Substitutions in a nanobody directed at a DUF7878 domain-containing protein from Actinomycetes

Target sequence: MRIDYHGINAADLRGSTIADYLVNIEADFELSDEAGVIYSEFAFPIAELARELARWIAQGEDVATDFSFSSLSFPEPGSVTITRSGSGWTAGSMFADDRTPAPVPWAVLARGIEGFVEDVRKDVAALGIDPSFIGATRD

Starting nanobody, numbered sequentially along the chain: QVQLVESGGGLVQPRGSLRLSCAASGFTIKGFAMSWYRQAPGKEREMVSTISAINGRTNYSDSVKGRFTISRDNAKNTVYLHMNSLKPEDTAVYYCNAIGRKDLPWGQGTQVTVSS

Every structure and binding outcome described here was predicted by computation, and none was measured in an assay.

1. The first candidate combined S52K in CDR2 with R101L in CDR3. In the starting binder, S52 hydrogen-bonded to target E41, while R101 only grazed target V37. The pair was computed to be favorable and became the incumbent. K52 lay against E41 in place of the serine's hydrogen bond, and L101 found no lasting partner. Elsewhere, binder I54 traded target Y39 for E76 and M94, and binder I99 reached target F42, although CDR1 gave up a backbone hydrogen bond to F95 and its packing on I38. A long, positive side chain beside a glutamate is plausible chemistry, but the gain could not be assigned to either substitution alone.

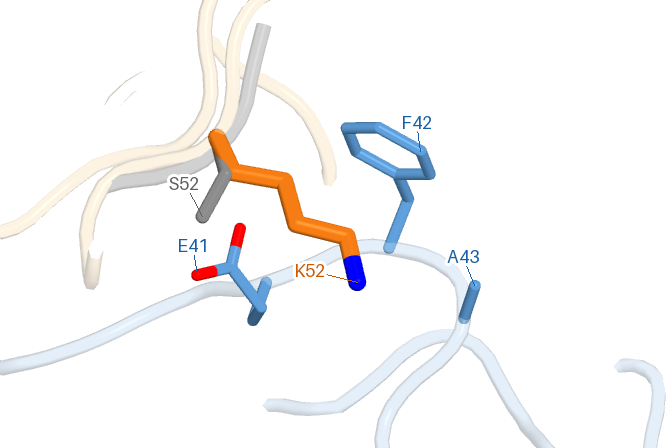
S52K beside target E41, F42 and A43, with the old side chain in gray, the new one in orange and target residues in blue. The close-ups each come from a single predicted structure, whose polar contacts are dashed; some don't hold up in repeat predictions, and the text doesn't count them.

2. K102T shortened a CDR3 lysine that made only glancing contact with target E30. The change was computed to be unfavorable, and the incumbent stayed. T102 had no persistent contact with the target, and binder I54 slipped off target E76. The lysine may have offered some loose attraction to the glutamate, which a threonine could not replace with the loop arranged as it was.

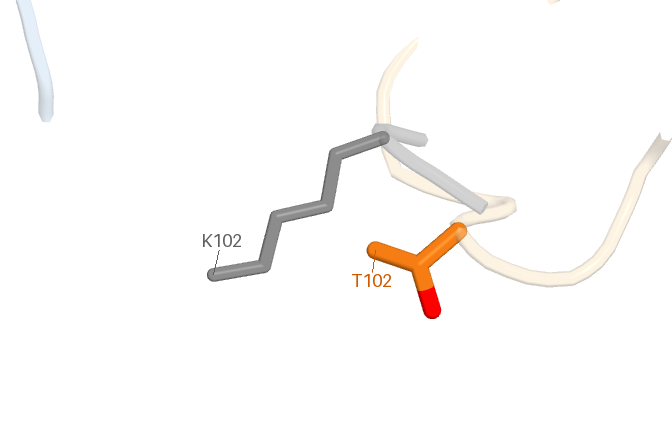
Close-up of K102T, with no target residue near enough to be drawn.

3. A33T altered a CDR1 alanine whose backbone paired with that of target S40 and which packed against target E41 and F42. This was computed to be strongly unfavorable and was dropped. No reliable bound arrangement emerged, so there were no new contacts to read. Backbone pairing holds two chains close together, and there was probably too little room here for a side chain that branches at its beta carbon.

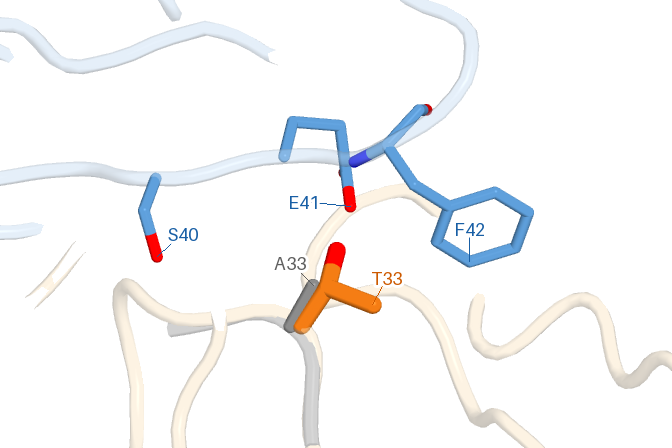
A33T laid onto the earlier design's pose, with target S40, E41 and F42.

4. G100Y put an aromatic ring in CDR3, where the glycine had just brushed target E30. The incumbent held, as the substitution was computed to be unfavorable. Y100 nevertheless packed on target H6, D28 and E30 and hydrogen-bonded to D28, and binder F32 regained target I38. The contacts alone did not explain the result. One possibility is that covering acidic side chains cost more in lost hydration than the ring returned.

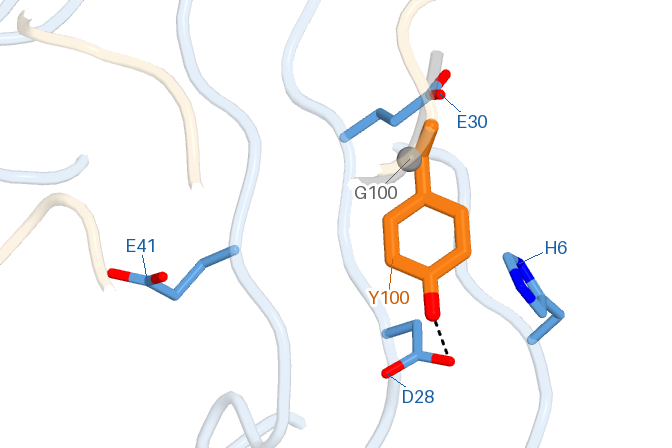
G100Y with target H6, D28, E30 and E41.

5. In CDR1, G31M added a long side chain to a residue that had engaged the target through a backbone hydrogen bond with S40. The computed effect was strongly unfavorable, and the methionine was not kept. The complex could no longer be placed with confidence. A bulky group so near the paired backbones may have been awkward to accommodate, though this did not establish that the position required glycine.

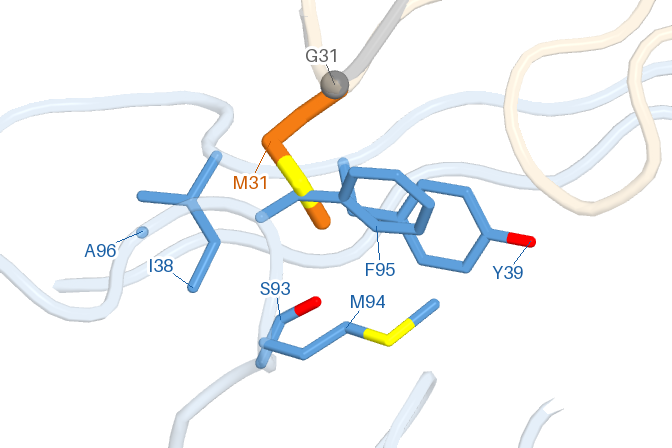
G31M laid onto the earlier design's pose, among target I38, Y39, S93, M94, F95 and A96.

6. K30W replaced a CDR1 lysine that packed on target F95 and formed a salt bridge with target D97. It was computed to be highly unfavorable, leaving the incumbent in place, and it yielded no trustworthy model of the complex. Lysine suits such a spot because its aliphatic stem can rest on a ring while its charged tip reaches a carboxylate. Tryptophan removed the charge and added rigid bulk, either of which could have mattered.

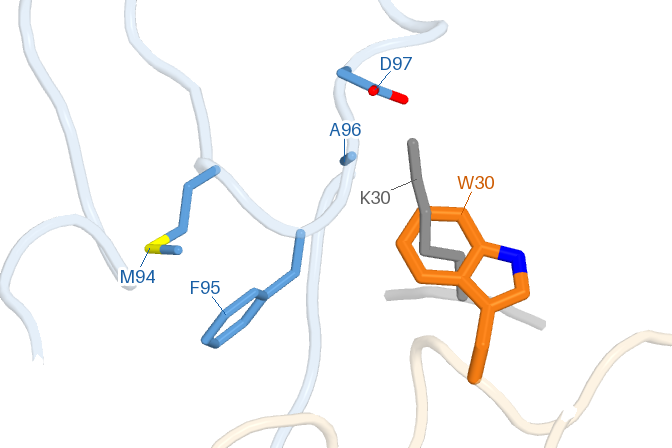
K30W near target M94, F95, A96 and D97.

7. I54M exchanged one hydrophobic residue for another in CDR2. The isoleucine packed against target E41, F74, E76, M94 and F95, and its backbone hydrogen-bonded to E41. The exchange was computed to be strongly unfavorable and was discarded. M54 kept the hydrogen bond and most of the same neighbors, losing the packing on E41 and reaching target S79. So modest a change in contacts hardly accounted for so large a penalty. The compact, branched isoleucine may fill this largely hydrophobic recess better, with less flexibility to surrender on binding.

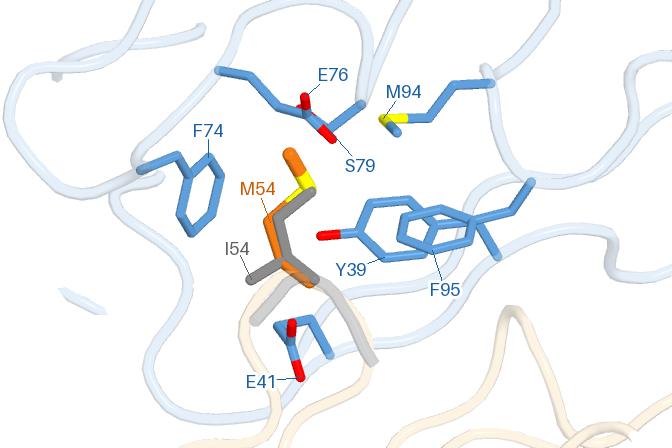
I54M among target Y39, E41, F74, E76, S79, M94 and F95.

8. T50S removed a methyl group from a CDR2 residue that packed on target F42. Computed to be favorable, this candidate became the incumbent, carrying S52K/R101L with it. S50 still touched F42, binder N59 now packed on the same ring, and binder K52 gained a hydrogen bond to the backbone of target A43. The smaller side chain probably let the F42 loop settle more closely against the nanobody.

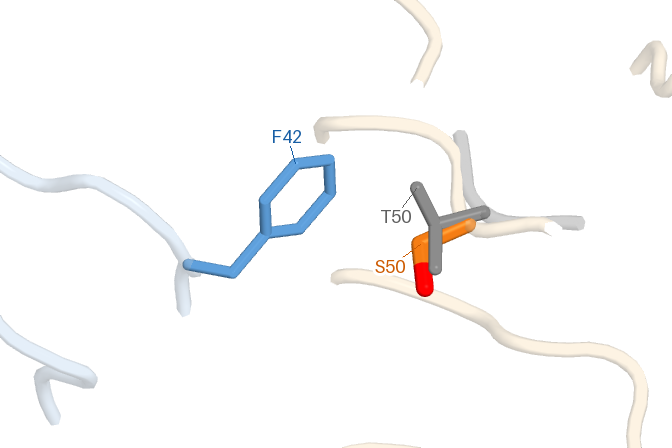
T50S beside target F42.

9. G31A/K102T changed both CDR1 and CDR3. G31 had its backbone bond to target S40, and K102 lightly touched target H6 and E30. Together the substitutions were computed to be unfavorable, and neither was adopted from this candidate. A31 preserved the backbone bond and packed on target F95 and A96, while T102 again lacked a steady partner. Binder T28 and K30 recovered their polar links to target D98 and D97, respectively, but binder I54 lost target E76 and M94. A methyl group evidently fitted at position 31, and the penalty may have come from K102T, which had already been unfavorable alone.

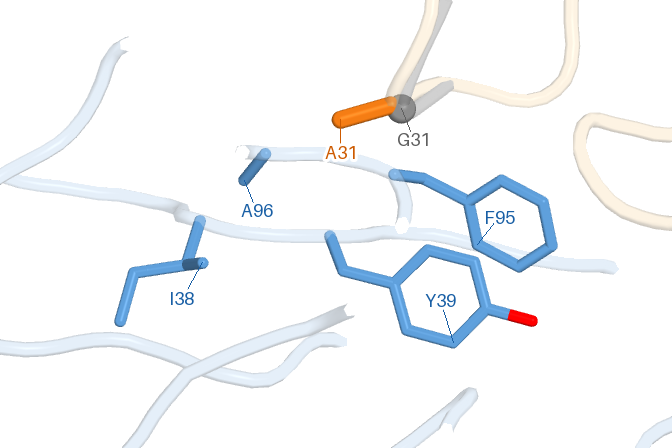
G31A with target I38, Y39, F95 and A96.

10. The next candidate was F32Y/N55G. In CDR1, F32 packed on target V37, and in CDR2, N55 skimmed target S73, F74 and E76. The combination was computed to be strongly unfavorable and was set aside. It gave no dependable binding geometry. The added hydroxyl might have been poorly satisfied near the valine, or the glycine might have loosened the turn next to binder I54, and the two possibilities could not be separated.

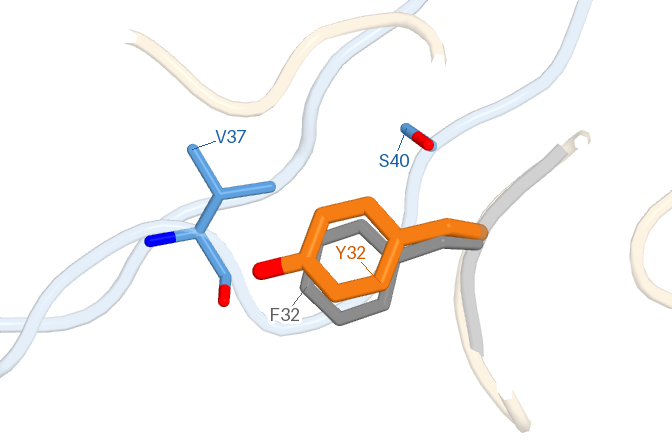
F32Y laid onto the earlier design's pose, with target V37 and S40.

11. S50G/I51Y/K102F altered two adjacent CDR2 residues and one in CDR3. S50 packed on target F42, I51 just reached the same ring, and K102 sat at the fringe of target H6 and E30. The incumbent survived, for this set was computed to be highly unfavorable, with no confidently placed complex. Position 51 usually points into the nanobody core, so a tyrosine there could have distorted CDR2, but the other two substitutions may also have contributed.

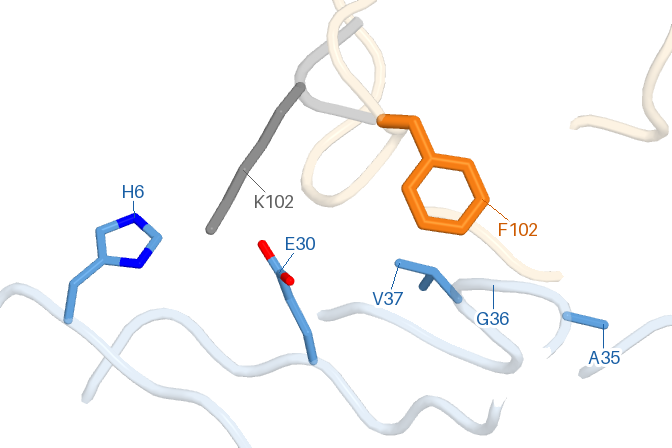
K102F near target H6, E30, A35, G36 and V37.

12. K52S/N55R/I99M restored the original serine at position 52 alongside two new residues. K52 had packed on target E41 and F42 and bonded to the A43 backbone, N55 had grazed target S73, F74 and E76, and I99 had packed on F42 with a backbone hydrogen bond to target S40. The result was computed to be strongly unfavorable, so the incumbent remained. S52 retained only F42, and R55 barely reached target P75. M99 kept its backbone bond and spread over target D28, S40, E41 and F42, while binder R57 gained F42 and a salt bridge to target E26. However, binder A33 lost F42, and binder I54 lost target E76 and M94. The new contacts apparently failed to make up for these losses and for the lysine's hold on the E41 to A43 stretch, though no single cause was isolated.

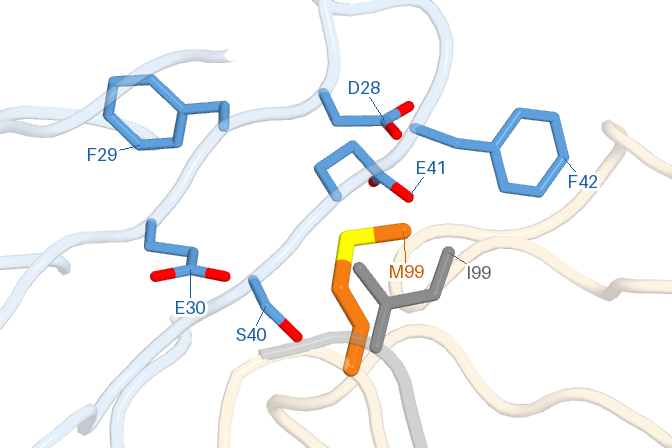
I99M with target D28, F29, E30, S40, E41 and F42.

13. In I51M/G100N, both original residues were marginal to the interface, with I51 grazing target F42 and G100 grazing target E30 and V37. The pair was computed to be strongly unfavorable and went no further. M51 remained peripheral, and N100 packed on target H6, D28 and E30, much as tyrosine had. Binder A33 lost a hydrogen bond from its backbone to target S40. Once more, extra contact at position 100 came without a predicted benefit, although a disturbance of the core by M51 was an equally possible cause.

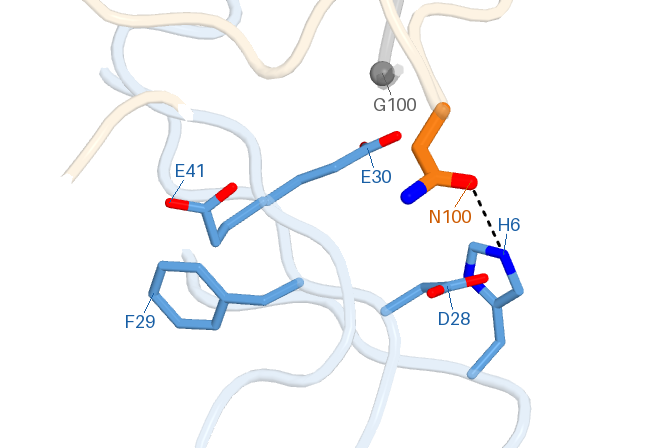
G100N with target H6, D28, F29, E30 and E41.

14. K30E/I99S reversed a charge in CDR1 and shrank a hydrophobic residue in CDR3. In the incumbent, K30 rested on target F95, while I99 packed on target F42 and bonded through its backbone to target S40. This candidate was computed to be highly unfavorable and was rejected. No credible complex was obtained. A glutamate would be expected to repel target D97 and D98, and a serine would leave F42 less covered, so either substitution could have been responsible.

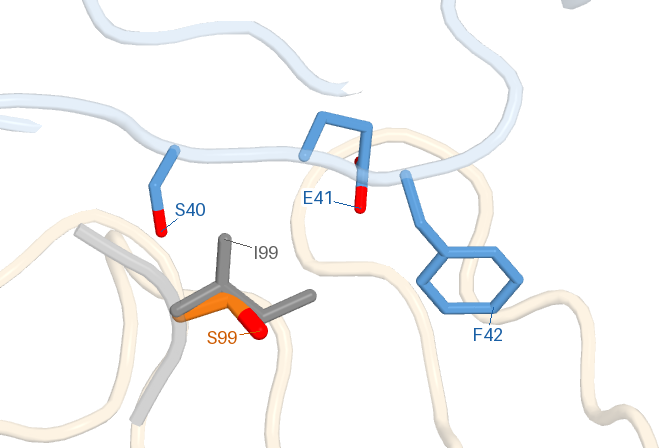
I99S laid onto the earlier design's pose, with target S40, E41 and F42.

15. G31Q/A53V/N55Y enlarged three binder residues. G31 had paired with the backbone of target S40, A53 had packed on target Y39 and F95 with a backbone bond to E41, and N55 had lightly touched target S73, F74 and E76. The trio was computed to be unfavorable, and the incumbent was unchanged. Q31 kept the pairing and packed on target I38, F95 and A96, showing that a longer side chain could be housed there. V53 reproduced the alanine's contacts, Y55 packed on target P75, and binder K30 regained its salt bridge to target D97. Binder I54 lost target E76 and M94, perhaps displaced by its larger neighbors.

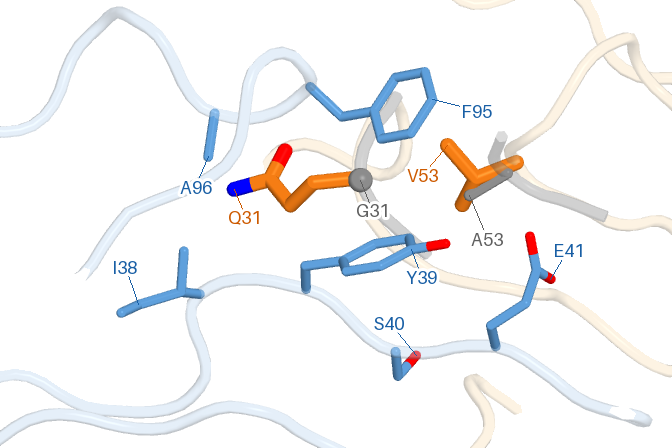
G31Q and A53V with target I38, Y39, S40, E41, F95 and A96.

16. G31A/G100P/K102T joined the substitutions of candidate 9 to a proline in CDR3. Beforehand, G31 was backbone-bonded to target S40, G100 brushed target E30 and V37, and K102 brushed target H6 and E30. The combination was computed to be favorable and replaced the incumbent. A31 kept its backbone bond and packed on target F95. P100 scarcely touched target D28, but T102 now hydrogen-bonded to target E30 and S40. Binder K30 bridged to target D97, binder F32 packed on S40 and binder I99 reached D28. Binder A33 gave up a hydrogen bond to S40 while retaining its backbone pairing, and binder I54 lost target E76 and M94, so those contacts were evidently dispensable. Because only G100P distinguished this candidate from candidate 9, the proline made the difference in this background. It probably restrained CDR3 in a shape that presented the threonine to the target.

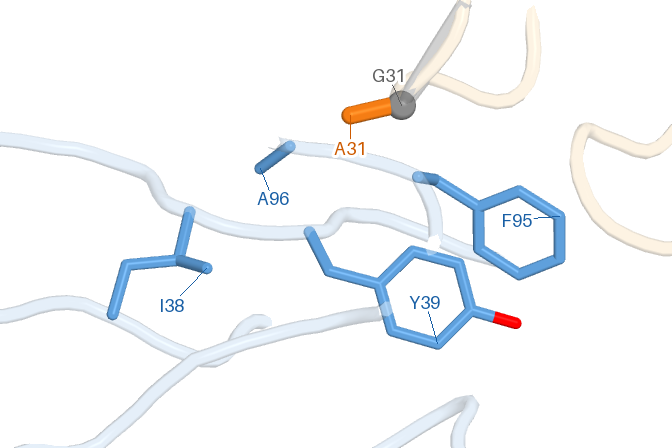
G31A beside target I38, Y39, F95 and A96.

Candidate 16 was the best design overall, carrying G31A/T50S/S52K/G100P/R101L/K102T. Its binding was computed to be far more favorable than that of the starting nanobody, and its interface was predicted with confidence.

Final nanobody sequence: QVQLVESGGGLVQPRGSLRLSCAASGFTIKAFAMSWYRQAPGKEREMVSSIKAINGRTNYSDSVKGRFTISRDNAKNTVYLHMNSLKPEDTAVYYCNAIPLTDLPWGQGTQVTVSS

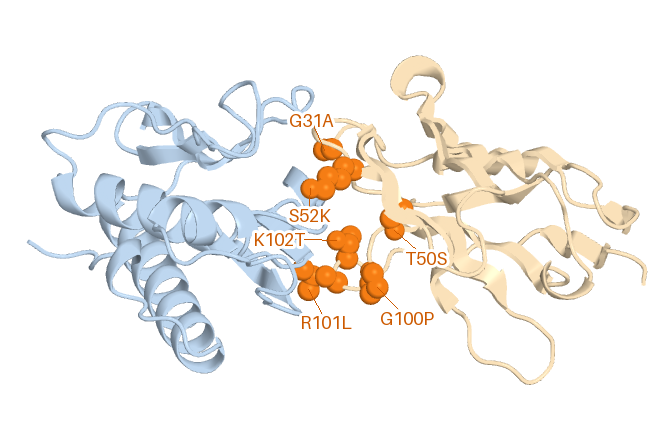
The whole final complex, with the target in pale blue, the binder in pale orange and the side chains that differ from the start as orange spheres.

The predictions favored a binder built around the target strand and loop running from Y39 to A43. Binder positions 31 and 33 paired with the S40 backbone, and the backbones of 53 and 54 bonded to E41. Small residues suited this close approach, with alanine at 33, glycine or alanine at 31 and serine at 50. Target F42 was surrounded by binder A33, S50, K52, N59 and I99, with the lysine also reaching the backbone of F42 and A43. On the flanks, the models favored a branched hydrophobic residue at binder position 54 against target F74 and F95, and a lysine at 30 lying across F95 toward D97. Binder T28 bonded to target D98, and binder F32 covered target V37.

In CDR3, the predictions favored proline at 100 together with threonine at 102, which bonded to target E30 and S40. In that final arrangement, binder L101 packed on target D4, Y5, D28, F29 and E30. The single substitutions to avoid were threonine at 33, methionine at 31 or 54, tryptophan at 30, tyrosine at 100, and threonine at 102 without the proline. Changes at 32, 51, 53, 55 and 99 appeared only in unfavorable combinations, so their individual effects remained uncertain. Across the candidates, close fit and probably loop shape mattered more to predicted binding than the extra contacts made by larger side chains.